Biochemist: The target is a ribonuclease domain-containing protein from Serratia: MPPKEMKELHKTVDNIKLNRPAYARDGIEFENSYRISPNSQRLDTGSGPYREWTVKTPGVGNRGTRRIVVDKATGKAYYSHDHYDSFIEIDLSGWK

The starting binder is an antibody Fv: VH: QVQLQESGPGLVKPSETLSLTCTVSGFSVSDYHLHWVRQAPGKGLEWLGVIYVGITTYYNTPFTSRLTISVDTSKNQFSLKLSSVTAADTAVYYCARARSDGFGHWGQGTLVTVSS VL: EIVLTQSPDFQSVTPKEKVTITCRASQSVDWDLHWYQQKPDQSPKLLIKHISQLASGIPSRFSGSGSGTDFTLTINSLEAEDAATYYCQQTIGDPITFGQGTKLEIK

This is the structural model for those sequences.
């Protein structure tokens, strides 16, 4: 991941830990039934609720497509660069 | 069952403060993003602002100097205050709960008329 | 601010016909484009979310399509209860904005 993108990821992780939205819609409930395509990945349907947070795309003036989604039941977090089409699990270190 | 209901005075004098309360049931005001939207008679929908978990507010740009959104968690309510009103603020005011995919739950709306 | 421009502003329609309403954004809204139906003296009702996904309980005669800046709401066999005003909404930018509305009336 490029350094500028990694900086934005870390800013969002800090905002999540501090419950500090950077965008008006940060922390909003994410509907895990959402699919951008028939093959979109789905997070564990037996878990949640899920909350989404914006990861700024460098040079883009709106929210872009990058998100961290947090499972409030387990504290696990997932990064998507593609508007919830795919996710990778990430470590928030000290997430409660 | 999720419900939202607006309440407050239907008539407000020019230059005074419009004050509305949204009472919610079926969820806690501290757990969701809660919005105010208004609609002038015969006109479209205008987003006013949002409060998140009673901590952070964001207001639509024309309203940043006049609008306050706040929450009372003990009563499970959130409120709108709009100062220095004019006839242009006459509208139906809605409260709404949002999820990532839009505003799925709305109150019935309450008409506020600004008139001498 | 992202401006959403709907077309037409008003349309008089006959039951069972296909109706098309468009929404054009002043900049890309990606997938964060939603549609609402508002009947007279009622609150708006979420109709379609994220361009093309029907909200719960919405009849299959409604559909949405589009991408980027150009979006379409289609009613594929109009029923009398579909007489209403329709709004598009974007949620990718701050502030959140709505289109100006399209009013459908029955002939």
């Amino acid at each position: 991941m490029p350094p500028k993108e990694m900086k934005e990821l870390h800013k969002t992780v800090d905002n999540i830990k501090l419950n500090r939205p950077a965008y008006a819609r940060d922390g909003i409930e994410f509907e895990n039934s959402y699919r951008i395509s028939p093959n979109s990945q789905r997070l564990d349907t037996g878990s949640g609720p899920y909350r989404e947070w914006t990861v700024k795309t460098p040079g883009v003036g709106n929210r872009g497509t990058r998100r961290i989604v947090v499972d409030k039941a387990t504290g696990k977090a997932y990064y998507s660069h593609d508007h919830y089409d795919s996710f990778i699990e990430i470590d928030l270190s000290g997430w409660k | 069952q999720v419900q939202l209901q607006e309440s407050g005075p239907g008539l407000v004098k020019p230059s005074e403060t419009l004050s509305l309360t949204c009472t919610v049931s079926g969820f806690s005001v501290s757990d969701y993003h809660l919005h105010w939207v208004r609609q002038a008679p015969g006109k479209g929908l205008e987003w006013l602002g949002v409060i998140y978990v009673g901590i952070t507010t964001y207001y639509n740009t024309p309203f940043t100097s006049r609008l306050t959104i706040s929450v009372d968690t003990s009563k499970n309510q959130f409120s709108l205050k709009l100062s220095s009103v004019t006839a242009a603020d006459t509208a139906v005011y809605y409260c709404a709960r949002a999820r990532s995919d839009g505003f799925g739950h709305w109150g019935q709306g309450t008409l506020v008329t600004v008139s001498s | 601010e992202i401006v959403l421009t709907q077309s037409p502003d008003f349309q008089s329609v006959t039951p069972k016909e296909k109706v098309t309403i468009t929404c054009r954004a002043s900049q890309s809204v990606d997938w964060d484009l939603h549609w609402y139906q508002q009947k007279p003296d009622q609150s708006p009702k979420l109709l379609i979310k994220h361009i093309s996904q029907l909200a719960s309980g919405i009849p299959s005669r409604f559909s949405g399509s589009g991408s980027g800046t150009d979006f379409t709401l289609t009613i594929n066999s109009l029923e009398a209860e579909d007489a209403a005003t329709y709004y598009c909404q974007q949620t990718i930018g701050d502030p959140i904005t709505f289109g100006q509305g399209t009013k459908l009336e029955i002939k």

Where do they meet?

Structural biologist: Mostly on target loops: much of Asn19 to Ile36, a stretch around Arg63, and His83 and Tyr84. Strands add Arg51, Glu52 and Arg67. Binder residues carry VH or VL, and numbering is sequential along each chain. Every structure and outcome here is a computed prediction, not a measurement.

Biochemist: Is VL Thr91→Glu favourable for binding?

Structural biologist: No, it is predicted to be unfavourable. This CDR-L3 threonine rests against target Arg25. Glutamate might seem a natural partner for arginine, but the mutant cannot be placed reliably on the target.

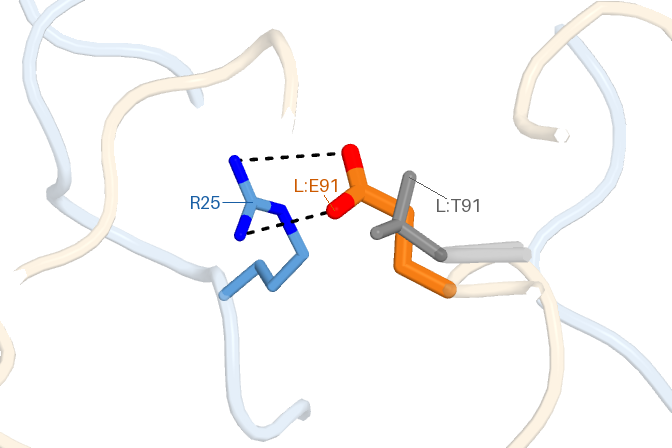
VL Thr91→Glu, with the old side chain gray, the new one orange and target Arg25 blue. The close-ups each come from a single predicted structure, whose polar contacts are dashed; the text goes by what most predictions agree on, which may be fewer bonds.

Biochemist: Is VL Ile92→Glu likely to hurt the interaction?

Structural biologist: Yes, it is expected to. In CDR-L3, isoleucine lies against target Asn62 and Arg63, with a backbone-to-backbone hydrogen bond to the latter. The mutant's placement is uncertain, but charge may be a poor substitute for nonpolar packing.

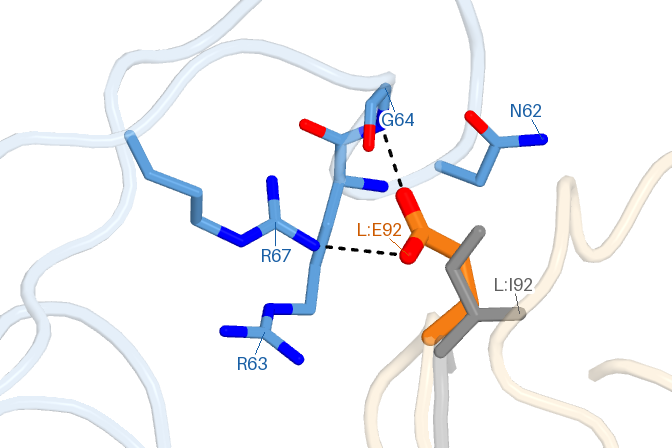
VL Ile92→Glu with target Asn62, Arg63, Gly64 and Arg67.

Biochemist: Does VH Thr56→Ile help or harm binding?

Structural biologist: Neither, really, as modelled. This CDR-H2 position keeps its contact with target Pro21 and adds Ala24, while VH Ile55 replaces VH Tyr52 against that proline. The changes may cancel out, and the baseline stays.

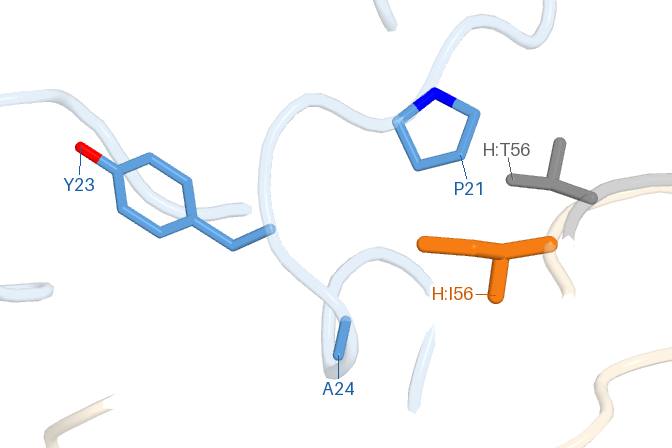
VH Thr56→Ile with target Pro21, Tyr23 and Ala24.

Biochemist: Is VL Gln27→His a favourable mutation?

Structural biologist: No, the prediction is unfavourable. This CDR-L1 glutamine only grazes target Asn62, and the mutant has no dependable bound model, so the contacts don't explain the loss.

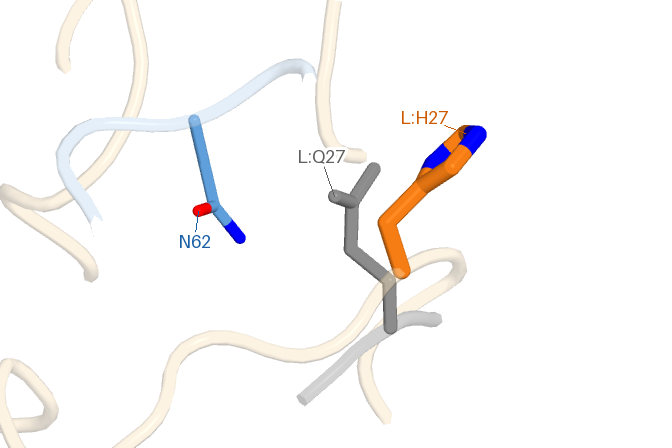
VL Gln27→His beside target Asn62.

Biochemist: Would VH Ala98→Val hurt?

Structural biologist: Yes, predicted binding weakens. The CDR-H3 alanine just brushes target Arg25 and Ile28. Branched valine could crowd the loop, though how this mutant sits is unclear.

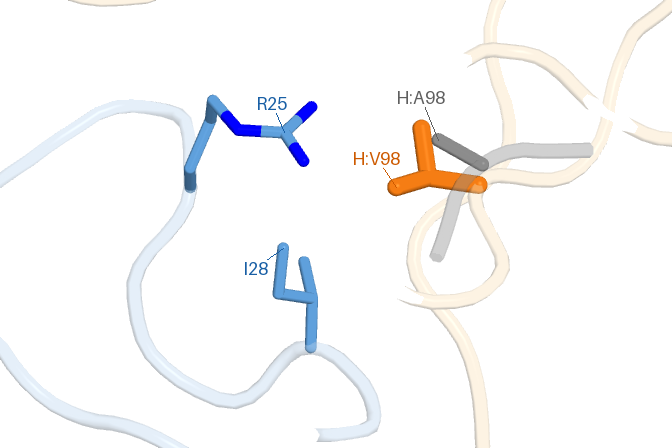
VH Ala98→Val with target Arg25 and Ile28.

Biochemist: Tell me plainly whether VH Arg99→His helps or harms.

Structural biologist: It harms predicted binding. This CDR-H3 arginine forms salt bridges with target Glu29 and Glu31, and its backbone hydrogen-bonds to target Arg25. No trustworthy arrangement emerges with histidine, whose rigid ring may fit poorly here.

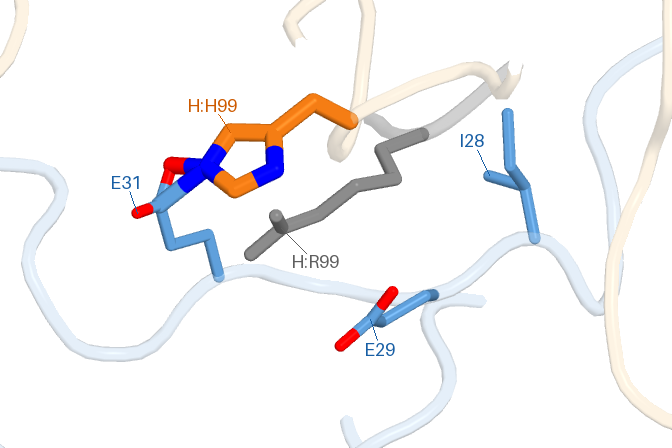
VH Arg99→His with target Ile28, Glu29 and Glu31.

Biochemist: Would VL Thr91→Arg be favourable?

Structural biologist: No, it is computed to be unfavourable, and its contacts are uncertain. Repulsion from target Arg25 is conceivable, but glutamate also loses, so limited room for a long, charged side chain is the better inference.

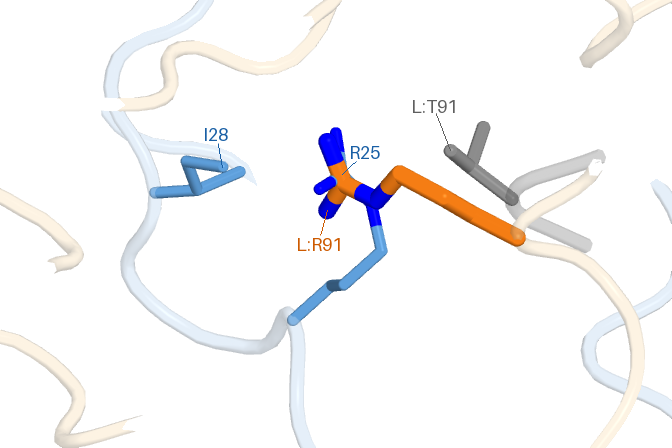
VL Thr91→Arg laid onto the baseline's pose, with target Arg25 and Ile28.

Biochemist: Is VL Asp94→Gly likely to hurt?

Structural biologist: Yes, according to the prediction. The CDR-L3 aspartate hydrogen-bonds to the backbone of target Ala24. The mutant's position is unresolved, but glycine has no side chain to make that bond and may loosen the loop.

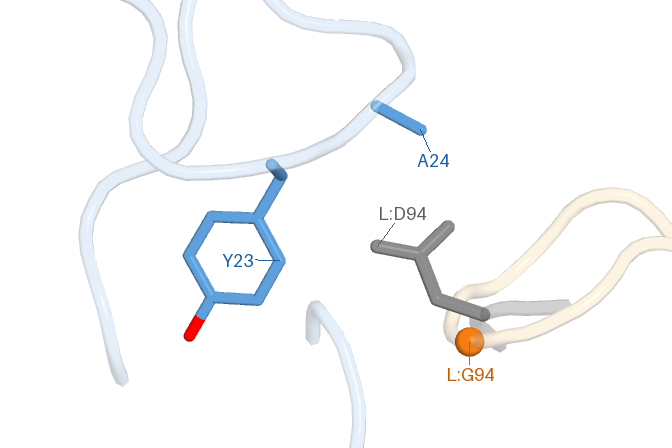
VL Asp94→Gly laid onto the baseline's pose, with target Tyr23 and Ala24.

Biochemist: Does VL Asp32→His help or harm?

Structural biologist: It is predicted to harm. This CDR-L1 aspartate makes a salt bridge with target Arg67 and a hydrogen bond to target His83. Losing the negative charge probably matters, though there is no reliable mutant complex to inspect.

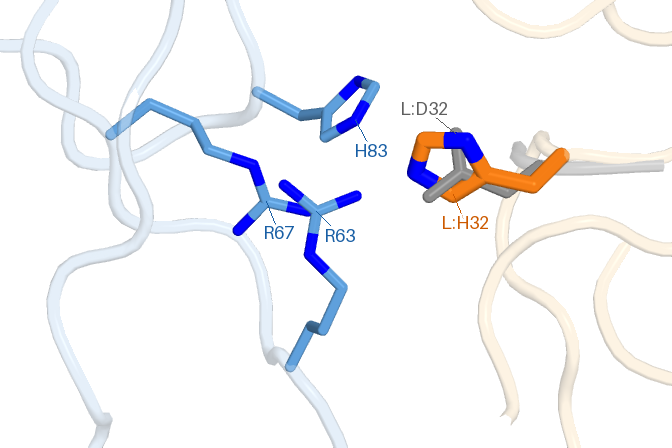
VL Asp32→His with target Arg63, Arg67 and His83.

Biochemist: Is VL Gln53→Ser favourable?

Structural biologist: No, expected binding falls. In CDR-L2, glutamine leans on target Tyr34 and hydrogen-bonds to the backbone of target Arg35. Serine may offer too little surface, but its placement is doubtful.

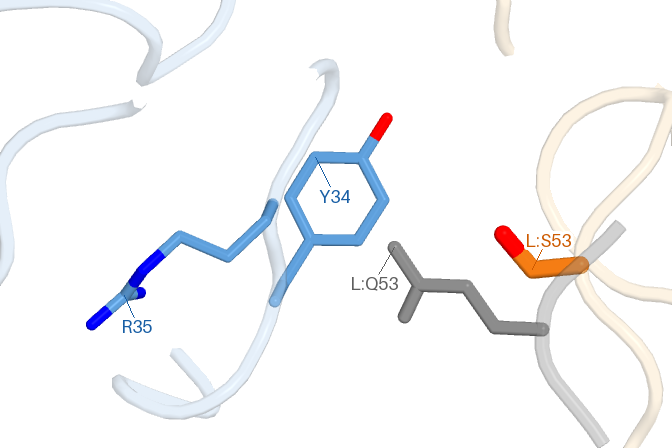
VL Gln53→Ser with target Tyr34 and Arg35.

Biochemist: Is VH Arg99→Thr likely to hurt?

Structural biologist: No, it is actually predicted to help, and this mutant becomes the baseline. Both salt bridges go, but threonine keeps the backbone bond to target Arg25 and hydrogen-bonds to target Glu31. VH Tyr32 now touches target Glu29, and VH Asp101 bonds to target Ser33. A compact polar residue may let its neighbours settle in a way that arginine and histidine do not.

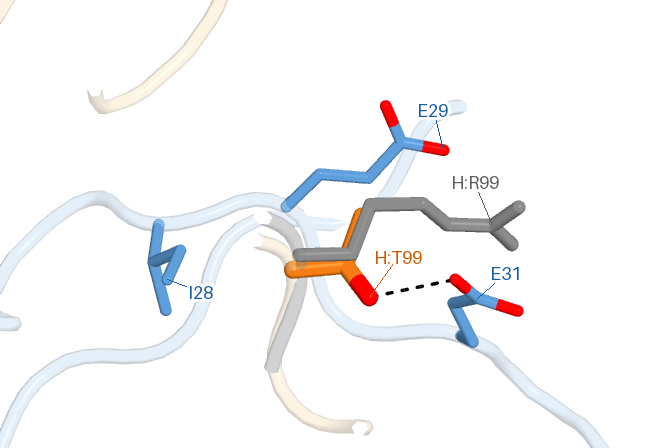
VH Arg99→Thr with target Ile28, Glu29 and Glu31.

Biochemist: Does VL Ile92→Tyr help or harm?

Structural biologist: It harms predicted binding severely. In this baseline, isoleucine fits against target Asn62, Arg63 and Gly64. The aromatic ring may be too bulky there, and the mutant finds no convincing bound position.

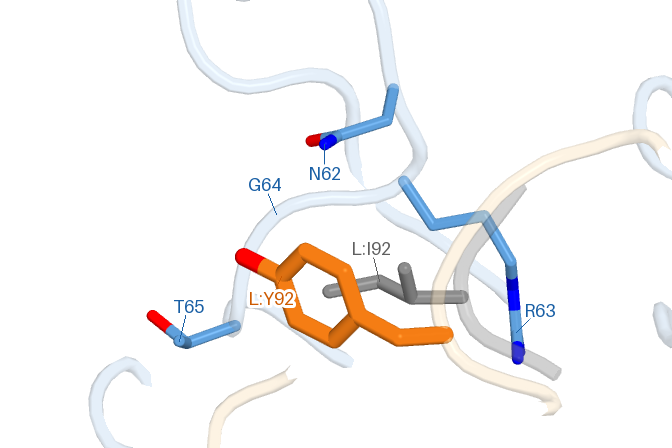
VL Ile92→Tyr with target Asn62, Arg63, Gly64 and Thr65.

Biochemist: Is VL Asp32→Glu favourable?

Structural biologist: Yes, strongly so in the prediction, and it joins the baseline. Glutamate keeps the links to target Arg67 and His83 and adds a salt bridge to target Arg63, although VL Ile96 loses contact with target Arg25. The extra methylene apparently lets the same charge reach both arginines.

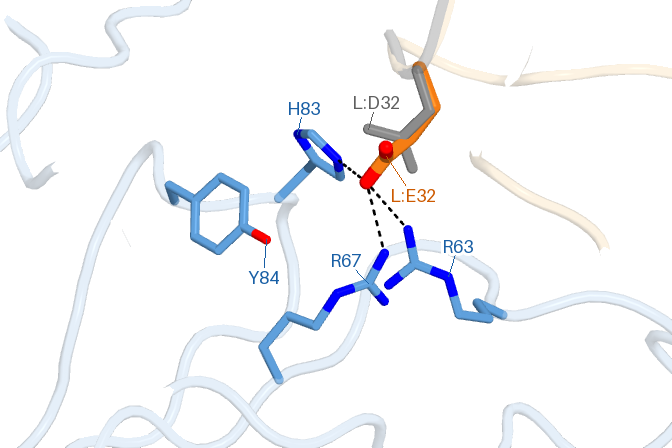
VL Asp32→Glu with target Arg63, Arg67, His83 and Tyr84.

Biochemist: Would VH His33→Met hurt the interaction?

Structural biologist: Yes, it is expected to. In CDR-H1, methionine still lies along target Arg25 to Ile28, and VL Ile96 regains its contact, but histidine's hydrogen bond to the backbone of target Ala24 disappears. Extra packing seems not to repay that loss.

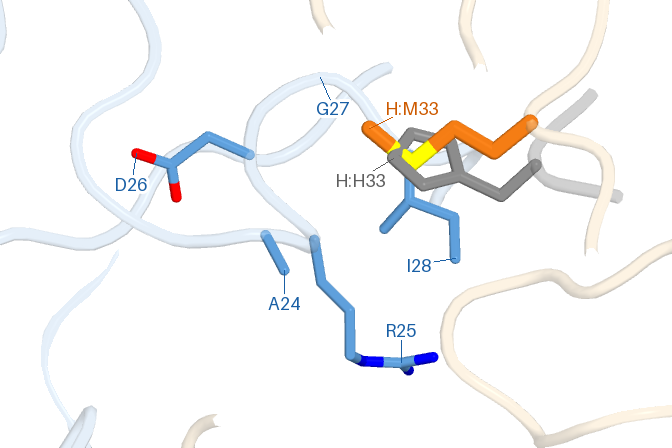
VH His33→Met with target Ala24 through Ile28.

Biochemist: Tell me whether VL Gln53→Thr helps or harms.

Structural biologist: Neither, by the prediction, so the baseline keeps glutamine. Threonine only skims target Tyr34 and drops the bond to target Arg35, while VL Asp94 loses its packing against target Ala24. That missing bond alone therefore seems unlikely to explain serine's result, and the contacts don't show why threonine is tolerated.

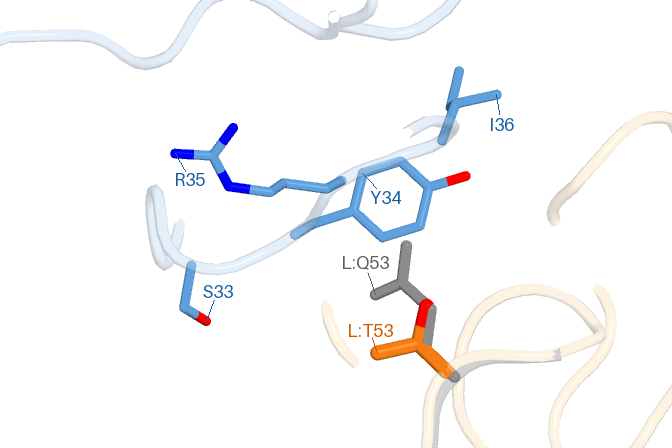
VL Gln53→Thr with target Ser33 through Ile36.

Biochemist: Is VL Ile92→Val a favourable mutation?

Structural biologist: No, it is computed to be very unfavourable. Valine retains the contacts with target Asn62 and Arg63, including the backbone bond, but no longer reaches Gly64. VH His33 also loses its bond to target Ala24. One missing carbon may alter how the whole Fv sits.

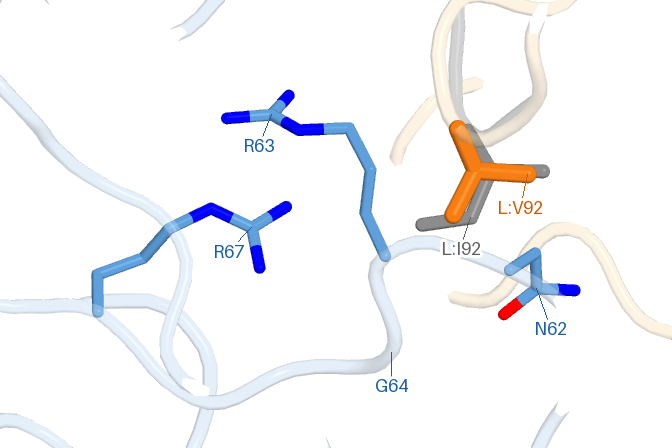
VL Ile92→Val with target Asn62, Arg63, Gly64 and Arg67.

Biochemist: Is VL Asp30→Tyr likely to hurt?

Structural biologist: No, it is predicted to help greatly, and the baseline takes it on. The CDR-L1 aspartate touches only target Thr65, whereas tyrosine covers Gly64 too. Glycine leaves the backbone accessible, which plausibly suits a flat ring.

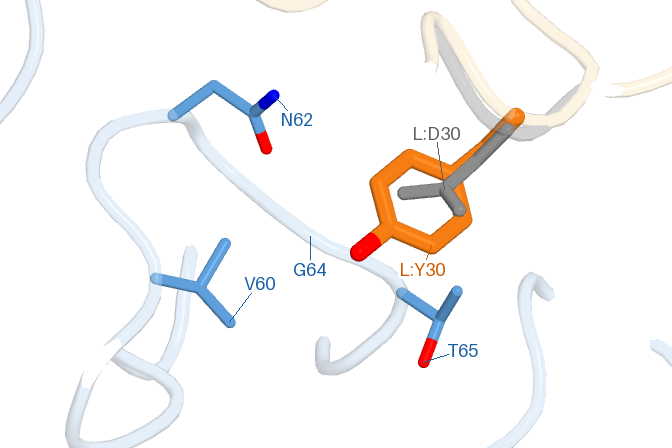
VL Asp30→Tyr with target Val60, Asn62, Gly64 and Thr65.

Biochemist: Which design is best overall?

Structural biologist: The one combining VH Arg99→Thr, VL Asp32→Glu and VL Asp30→Tyr, predicted to bind far better than the start: VH: QVQLQESGPGLVKPSETLSLTCTVSGFSVSDYHLHWVRQAPGKGLEWLGVIYVGITTYYNTPFTSRLTISVDTSKNQFSLKLSSVTAADTAVYYCARATSDGFGHWGQGTLVTVSS VL: EIVLTQSPDFQSVTPKEKVTITCRASQSVYWELHWYQQKPDQSPKLLIKHISQLASGIPSRFSGSGSGTDFTLTINSLEAEDAATYYCQQTIGDPITFGQGTKLEIK

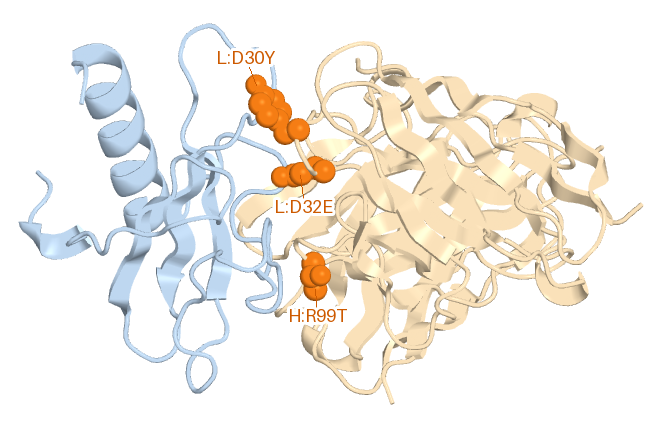
The final complex, with the target pale blue, the binder pale orange and side chains that differ from the start as orange spheres.

Biochemist: What does this target want from a binder?

Structural biologist: Around target Asn62 to Arg67, the predictions favour close coverage and well-placed charge: tyrosine at VL 30, isoleucine at VL 92, and a glutamate at VL 32 that reaches both arginines. Along target Ala24 to Glu31, they favour hydrogen bonding from VH His33, VH Thr99 and VL Asp94, with small residues at VH 98 and VL 91. Beside target Tyr34, glutamine or threonine serves at VL 53.

They disfavour long, charged residues at VL 91, a smaller, aromatic or acidic replacement at VL 92, serine at VL 53, and histidine at VL 27, VL 32 or VH 99. They also argue against giving up the side-chain bonds to the backbone of target Ala24. Reach and fit appear to matter as much as opposite charge.